# Nanobody variants against RNA polymerase subunit sigma-70

The target was RNA polymerase subunit sigma-70 from Enterococcaceae, possibly a single domain of it.

Target sequence: MGKRLVQQAMNGDSEALEIVLKENYQQLYKTAYLYVKNEADALDIVQEAIIKILKKLDTLTYPEYFTTWAVRIVIYSSLDFIKKNGKQFSVLEEQVIEPEKQLSREECLDIYDAIARLPKHLQEITILHYFCGKKLKEISEVMHEPLGTTKYKLYEARLKLRNYLEEDDQ

Starting nanobody, numbered sequentially along the chain: QWQLVESGGGLVQAGGSLRLSCTASGFTLSDYIPGWYRQTAGNEREWVAFILLKRFLVYADSVKGRFTISRDNAKNTVYLQMNSLKPEDTAVYYCAARSLETSRLSWGQGTPVTVSS

Folding the sequences together gives this model.
Amino acid sequence: MGKRLVQQAMNGDSEALEIVLKENYQQLYKTAYLYVKNEADALDIVQEAIIKILKKLDTLTYPEYFTTWAVRIVIYSSLDFIKKNGKQFSVLEEQVIEPEKQLSREECLDIYDAIARLPKHLQEITILHYFCGKKLKEISEVMHEPLGTTKYKLYEARLKLRNYLEEDDQ
Amino acid sequence: QWQLVESGGGLVQAGGSLRLSCTASGFTLSDYIPGWYRQTAGNEREWVAFILLKRFLVYADSVKGRFTISRDNAKNTVYLQMNSLKPEDTAVYYCAARSLETSRLSWGQGTPVTVSS
């Protein structure tokens, strides 16, 4: 996705906005689906998240961060959806063993809560790497930084996430 | 009063076509994300297609290549052109619109479609 298209969308170009959303739709949908494992619920979350994207697009500082920013909106919309529905995770769904080794909803919530505690710059790299599937070299180019810096940030993010997840032992 | 009114449903042979229409009254459809859902007997309502903006169209995998969603803002109407219909497409089809302002979802009353083999 071109940073020029995102900049045009930020400036009010509705055709550019449609292209940007279309190019990112599958990633946004997959992110919501990870939380709810239900097509109808994931679509509902994505539609609400797209509305938030439309309303908040002028708050995006750098066009190259659009995907990370948009995925973050979907993550928080997914958490809001689950909260409103009183954690309707089915116990039977915890027994699903999938070839791709997907996480349970409870495991997803714990990880996303921990990501939310990260400093913003570590949140971005964590989302780009683990949820958007970007390789470290690609991330370093997006972040305009040396690959070594990107590697260290991811290492730091993993340490902080481990610490946050282990705090629940209190 | 806010309402969505569907039309165009009916009985059709497999391989045939139908065009569903949904007209909004009491609100301007261009301020909404319009879409179509369907419900087969004994099952939950499932999404079929929606329009984000002018040309960003999203379809369920089961209808891709056969169904086309469109809208005419001057007529305050959204359409679902259904081609190459299969018995599995038999359902009550619902028009829906999600407000860009409030995110609330509004529903029509539904129009039944029966596809016979």

All structures and binding changes described here were computational predictions, not measurements.

## Trial 1: F50->T/F56->Y/S103->V

The F50->T/F56->Y/S103->V mutant was predicted to be affinity-reducing relative to the starting design. Binder F50 had rested on target L43, F56 on target L21, K22 and Y25, and S103 on target E48. The variant had no reliable pose, so its contacts were unknown and no single mutation could be blamed. The start remained the running best.

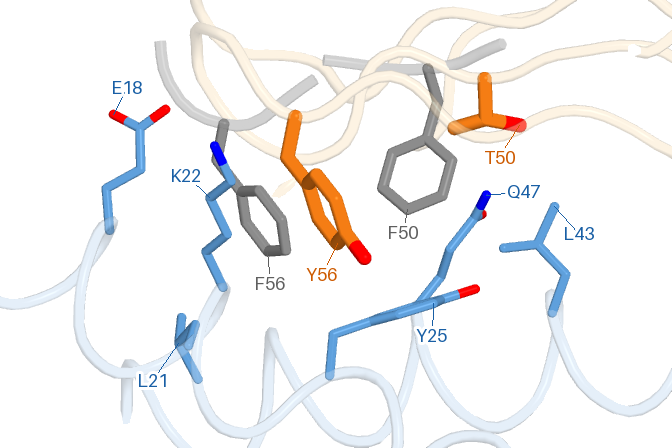
F56->Y and F50->T near target L21, Y25 and L43, with old side chains gray, new ones orange and target residues blue. Each close-up shows one of several predicted models, with close polar atoms joined by dashes; the text follows the consensus of the predictions, so the two can differ.

## Trial 2: L53->P

In the L53->P variant, the modelled interaction was weakened, and the mutation was dropped. Binder L53, in CDR2, had lain against target L17 and E18. Proline may have shortened that reach or strained the loop, although the variant's placement was too uncertain to tell.

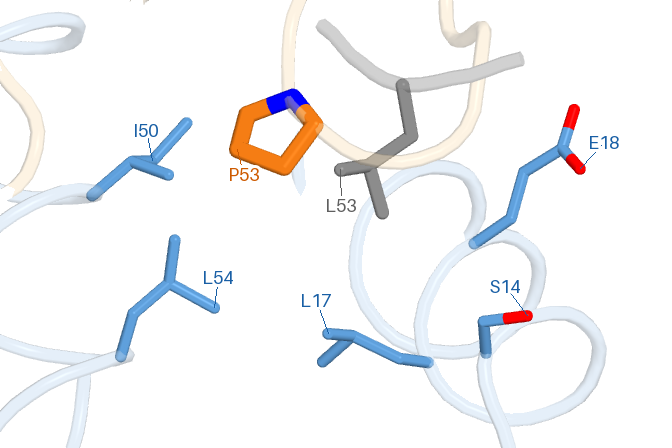
L53->P beside target L17 and E18.

## Trial 3: L52->N

When L52->N was tried, predicted binding dropped sharply, so leucine stayed. This CDR2 residue had packed against target I50. No dependable complex emerged, but asparagine is close to leucine in size, suggesting that the cost lay in setting a polar amide against hydrocarbon.

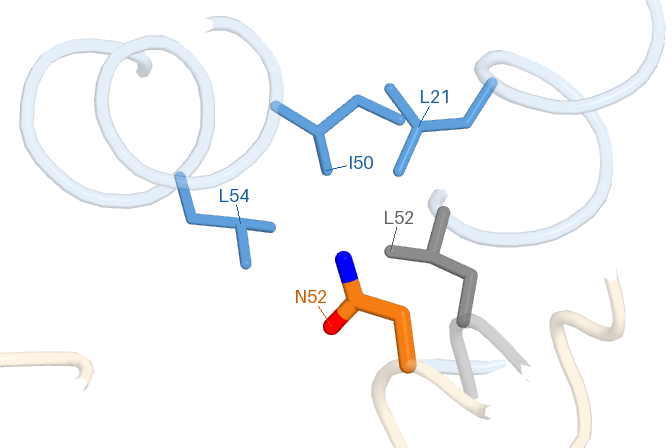
L52->N near target L21, I50 and L54.

## Trial 4: F50->W/R98->H

Next evaluated was F50->W/R98->H, predicted to be a far looser binder than the running best and set aside. In CDR3, R98 had formed salt bridges with target D44 and E48, hydrogen-bonded to Q47 and leaned on I51. A shorter, mostly neutral histidine probably could not sustain that network. Tryptophan might also have crowded target L43, but the new arrangement was unresolved.

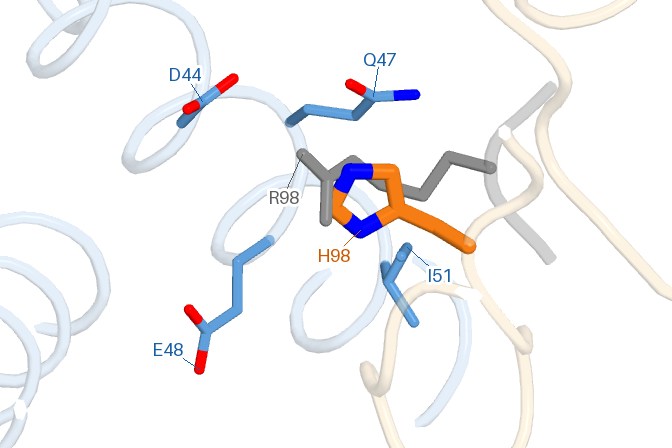
R98->H among target D44, Q47, E48 and I51.

## Trial 5: F56->Y/E101->F

The thing to know about F56->Y/E101->F is that it greatly weakened the predicted interaction and was discarded. Tyrosine added a hydroxyl to the ring facing target L21, K22 and Y25. Binder E101 had made a backbone hydrogen bond with target K55, which a new side chain need not break. Without a trustworthy pose, the cause stayed open.

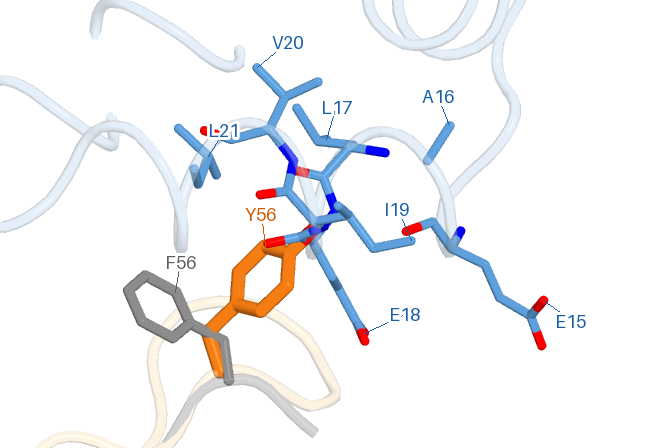
F56->Y, with the variant overlaid on the earlier design's pose, near target L17, E18 and L21.

## Trial 6: F56->M/L100->H

The F56->M/L100->H mutant was classed as strongly affinity-reducing in the prediction and was not kept. Methionine replaced the rigid ring beside target Y25 with a flexible chain, while histidine added polarity where binder L100 had grazed target I51, L54 and K55. Either might have loosened hydrophobic packing, but the variant could not be placed reliably.

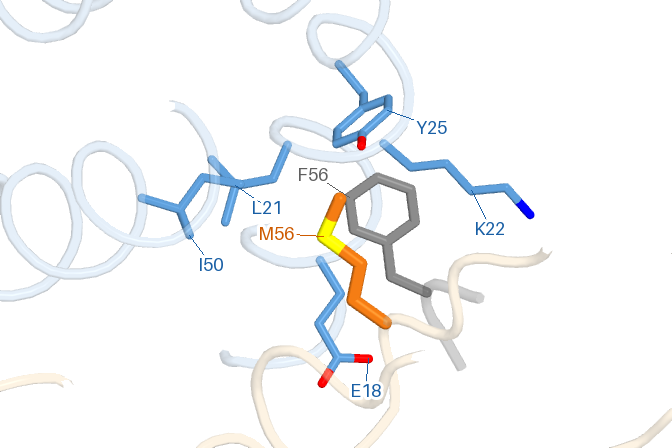
F56->M facing target L21, K22 and Y25.

## Trial 7: K54->P/R55->H/L100->Y

In the K54->P/R55->H/L100->Y variant, the predicted interaction was strengthened, making it the running best. Binder P54 gave up the lysine's backbone hydrogen bond to target E18, as expected of a residue with no amide hydrogen. Binder H55 kept its position's backbone bond to E18, added a further hydrogen bond there and gained a backbone bond to target K22. Binder Y100 settled against target L54, which leucine had only brushed.

Elsewhere, binder W47 gained contact with target Q47, and binder D61 made a backbone hydrogen bond to target E39 despite their like charges. Better hydrogen bonding and fuller packing plausibly helped, but the contributions could not be separated.

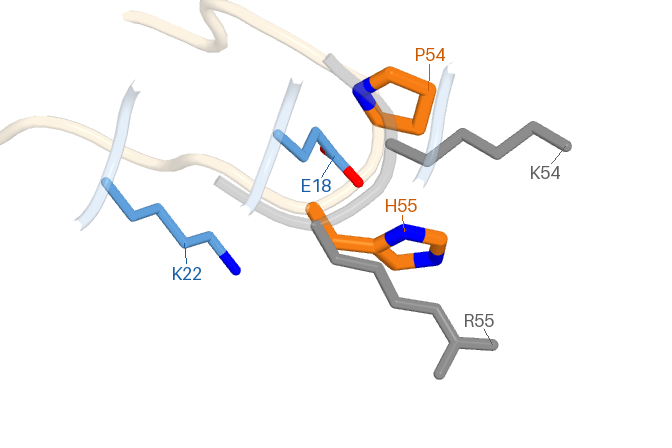
R55->H and K54->P beside target E18 and K22.

## Trial 8: F50->D

With F50->D, computed binding fell steeply, and phenylalanine was retained. In the running best its ring had lain against target Q47. The variant gave no credible pose; aspartate presumably removed a broad packing surface and brought negative charge toward an already acidic stretch of the target.

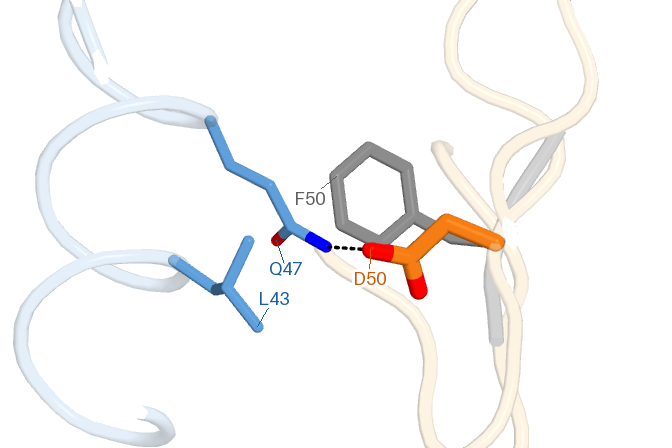
F50->D next to target L43 and Q47.

## Trial 9: L53->Y/F56->Q/V58->W

Evaluation of L53->Y/F56->Q/V58->W predicted a much looser binder than the running best, which stood. Binder L53 had touched target E18, while F56 and V58 both met target Y25. Enlarging the aliphatic residues and making position 56 polar may have spoiled the fit of CDR2, though the new contacts could not be established.

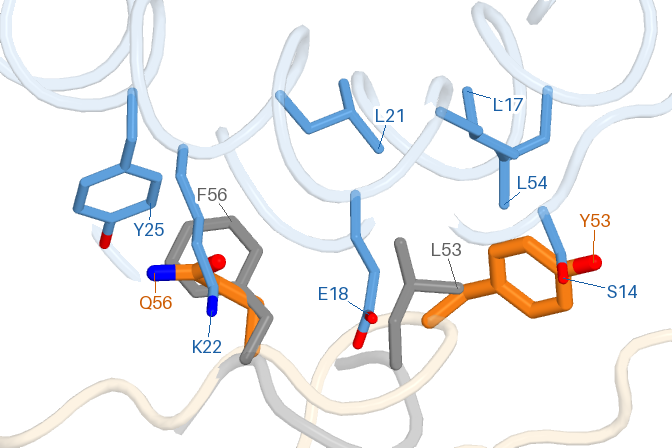
L53->Y and F56->Q, with the variant overlaid on the earlier design's pose, near target E18, L21, K22 and Y25.

## Trial 10: L53->H/F56->W

The main point about L53->H/F56->W is that it severely weakened the modelled interaction, so it went no further. Histidine put a polar ring by target E18, and tryptophan offered a larger ring to target L21, K22 and Y25. Crowding was conceivable, but an uncertain pose left the loss unexplained.

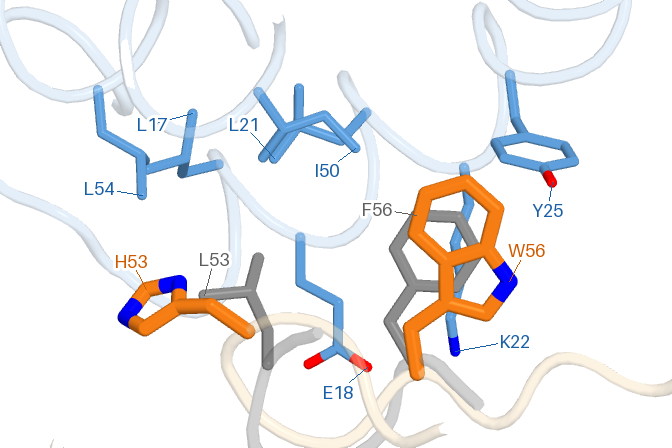
F56->W and L53->H near target E18, L21, K22 and Y25.

## Trial 11: R98->T/S103->N

The R98->T/S103->N mutant was predicted to be strongly affinity-reducing and was rejected. Threonine lacks the length and charge with which arginine had bridged target D44 and E48. Binder S103 had only skimmed target E48 and I51, making loss of arginine the likelier cause, although it was not isolated and no firm pose resulted.

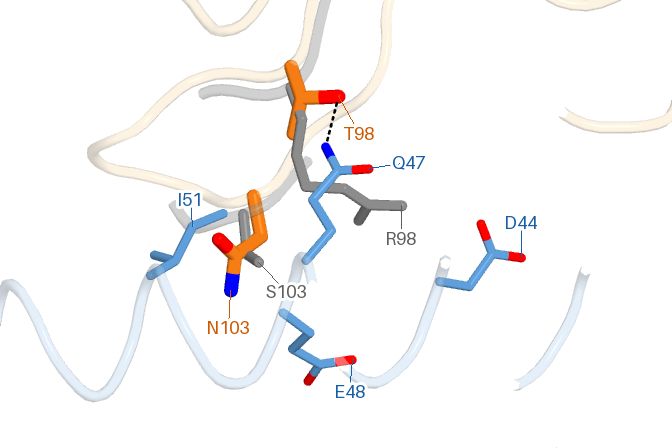
R98->T and S103->N by target D44, Q47, E48 and I51.

## Trial 12: L52->I

In the L52->I variant, the computed interaction was strengthened, and it became the running best. Isoleucine met target I50, as leucine had. Framework W47 exchanged its contact with target Q47 for packing against target E39 and a hydrogen bond to that residue's backbone, while binder D61 lost its bond to E39. Moving the side-chain branch closer to the backbone may have reseated the binder while preserving the hydrophobic match.

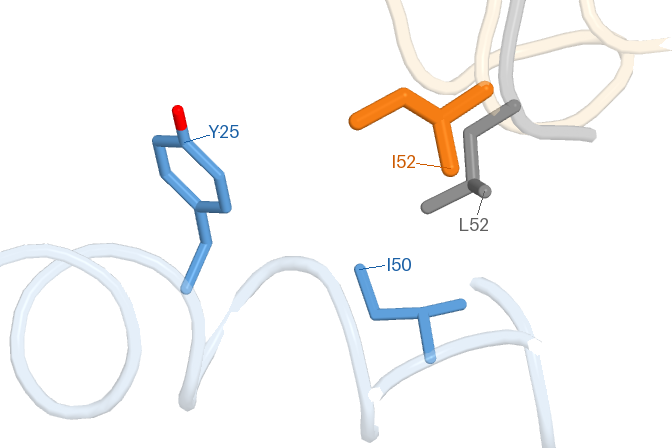
L52->I near target Y25 and I50.

## Trial 13: I52->F/P54->K/Y100->L

When I52->F/P54->K/Y100->L was tried, predicted binding dropped greatly, and nothing was carried forward. Binder F52 reached target L17, L21 and L54 as well as I50. Binder K54 regained its backbone bond to target E18, and L100 met target I51 where tyrosine had met L54. Binder W47 lost its bond to the backbone of target E39. Wider contact thus did not ensure a better fit: the ring may have been too bulky, or the reversions may have undone earlier gains.

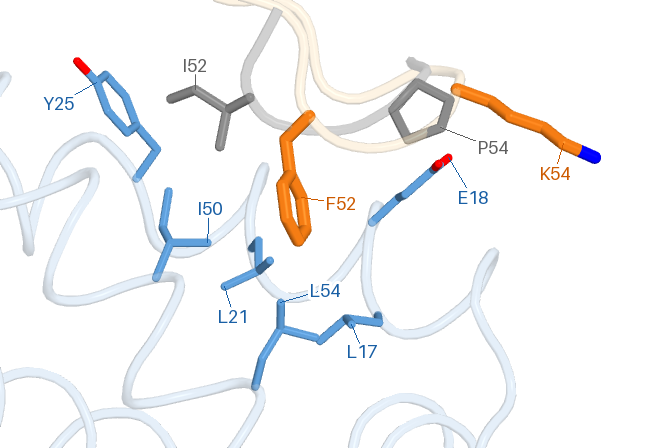
I52->F and P54->K among target L17, E18, L21, I50 and L54.

## Trial 14: L53->F/F56->L

Under evaluation next was L53->F/F56->L, modelled as a far looser binder than the running best and abandoned. Binder F53 spread beyond target E18 onto L17, L21 and L54. Binder L56, however, held only target K22, losing L21 and Y25, and W47 again lost its bond to target E39. The added packing at position 53 apparently failed to make up for these losses, or was itself a poor fit.

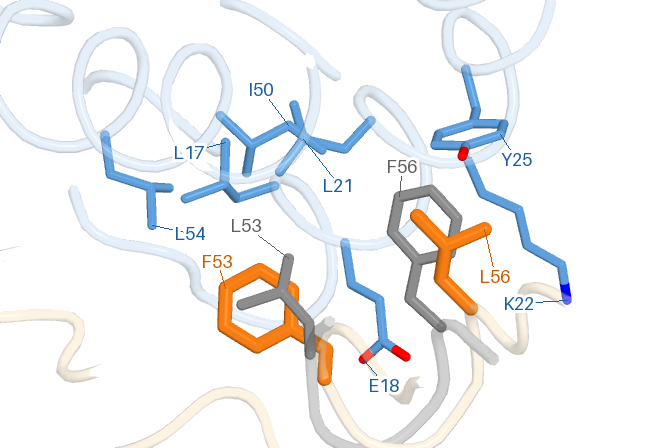
F56->L and L53->F near target L17, E18, L21, K22 and Y25.

## Trial 15: Y32->H/P34->T

The thing to know about Y32->H/P34->T is that it strengthened the predicted interaction and became the running best. Neither CDR1 position touched the target consistently before or after, so contacts did not explain the gain. The mutations flanked binder I33, which packed against target I51, and might have altered how the loop presented it.

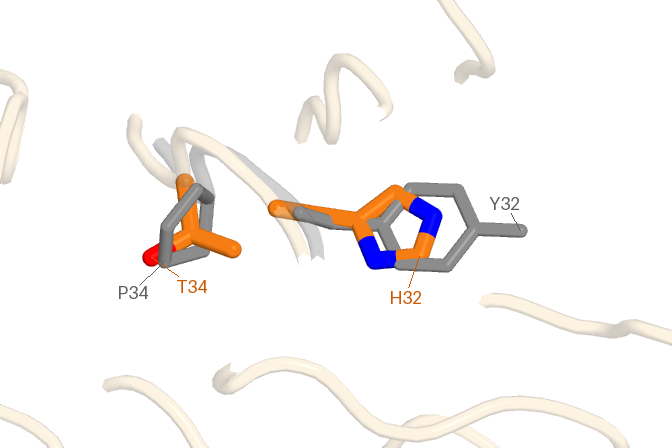
Y32->H and P34->T, with no target residue close enough to be drawn.

## Trial 16: L53->H/T102->S

The L53->H/T102->S mutant was computed to be strongly affinity-reducing and was not adopted. Binder H53 had no lasting target contact, whereas leucine had rested on target E18; position 102 grazed target K55 either way. Binder E44 lost its hydrogen bond to target N38, and W47 its hold on target Y29. New contacts, including a hydrogen bond from binder Y37 to target D44, did not compensate. Histidine seemed the likelier cause, though it was never tested alone.

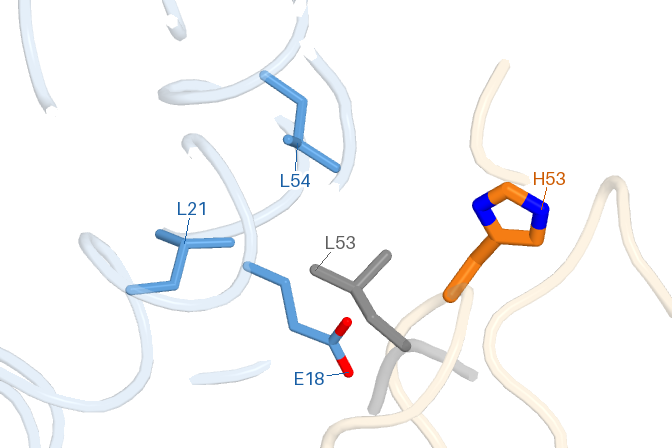
L53->H near target E18, L21 and L54.

## The overall best design

The best design came from trial 15 and carried Y32->H/P34->T/L52->I/K54->P/R55->H/L100->Y. Its predicted binding was far better than that of the start, and its interface was modelled with confidence.

Final sequence: QWQLVESGGGLVQAGGSLRLSCTASGFTLSDHITGWYRQTAGNEREWVAFIILPHFLVYADSVKGRFTISRDNAKNTVYLQMNSLKPEDTAVYYCAARSYETSRLSWGQGTPVTVSS

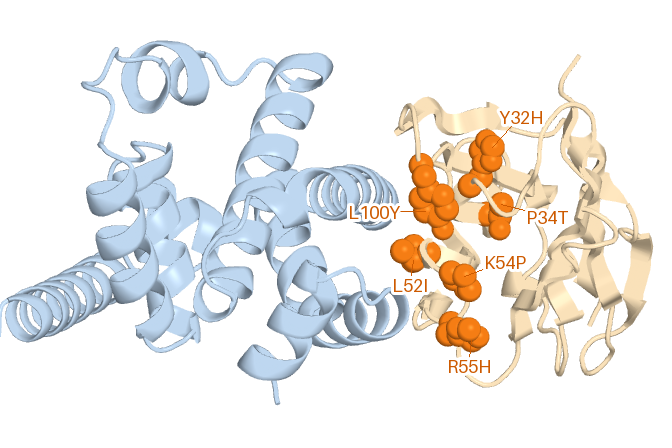
The final complex, with the target pale blue, the binder pale orange and side chains that differ from the start as orange spheres.

## What this target wants from a binder

On this largely helical site, the predictions favored a closely fitted, hydrophobic CDR2: F50 against target L43 and Q47, I52 against I50, L53 against E18, F56 across L21, K22 and Y25, and V58 against Y25. Binder H55 added backbone hydrogen bonds with target E18 and K22.

In CDR3, they favored a long, positive side chain at 98 to bridge target D44 and E48, with Y100 on target L54 and a backbone bond from E101 to target K55. Binder I33 covered target Q47 and I51. The framework also took part, with W47 meeting target Y29, E39 and L43, and E44 bonding to target N38. Binder P54, H55 and Y100 were favored only as a group, as were H32 and T34.

Single mutations argued against aspartate at binder position 50, asparagine at 52 and proline at 53. Every variant that replaced F56 or R98, or put an aromatic ring at 52 or 53, was also predicted to bind less well, though each carried other mutations.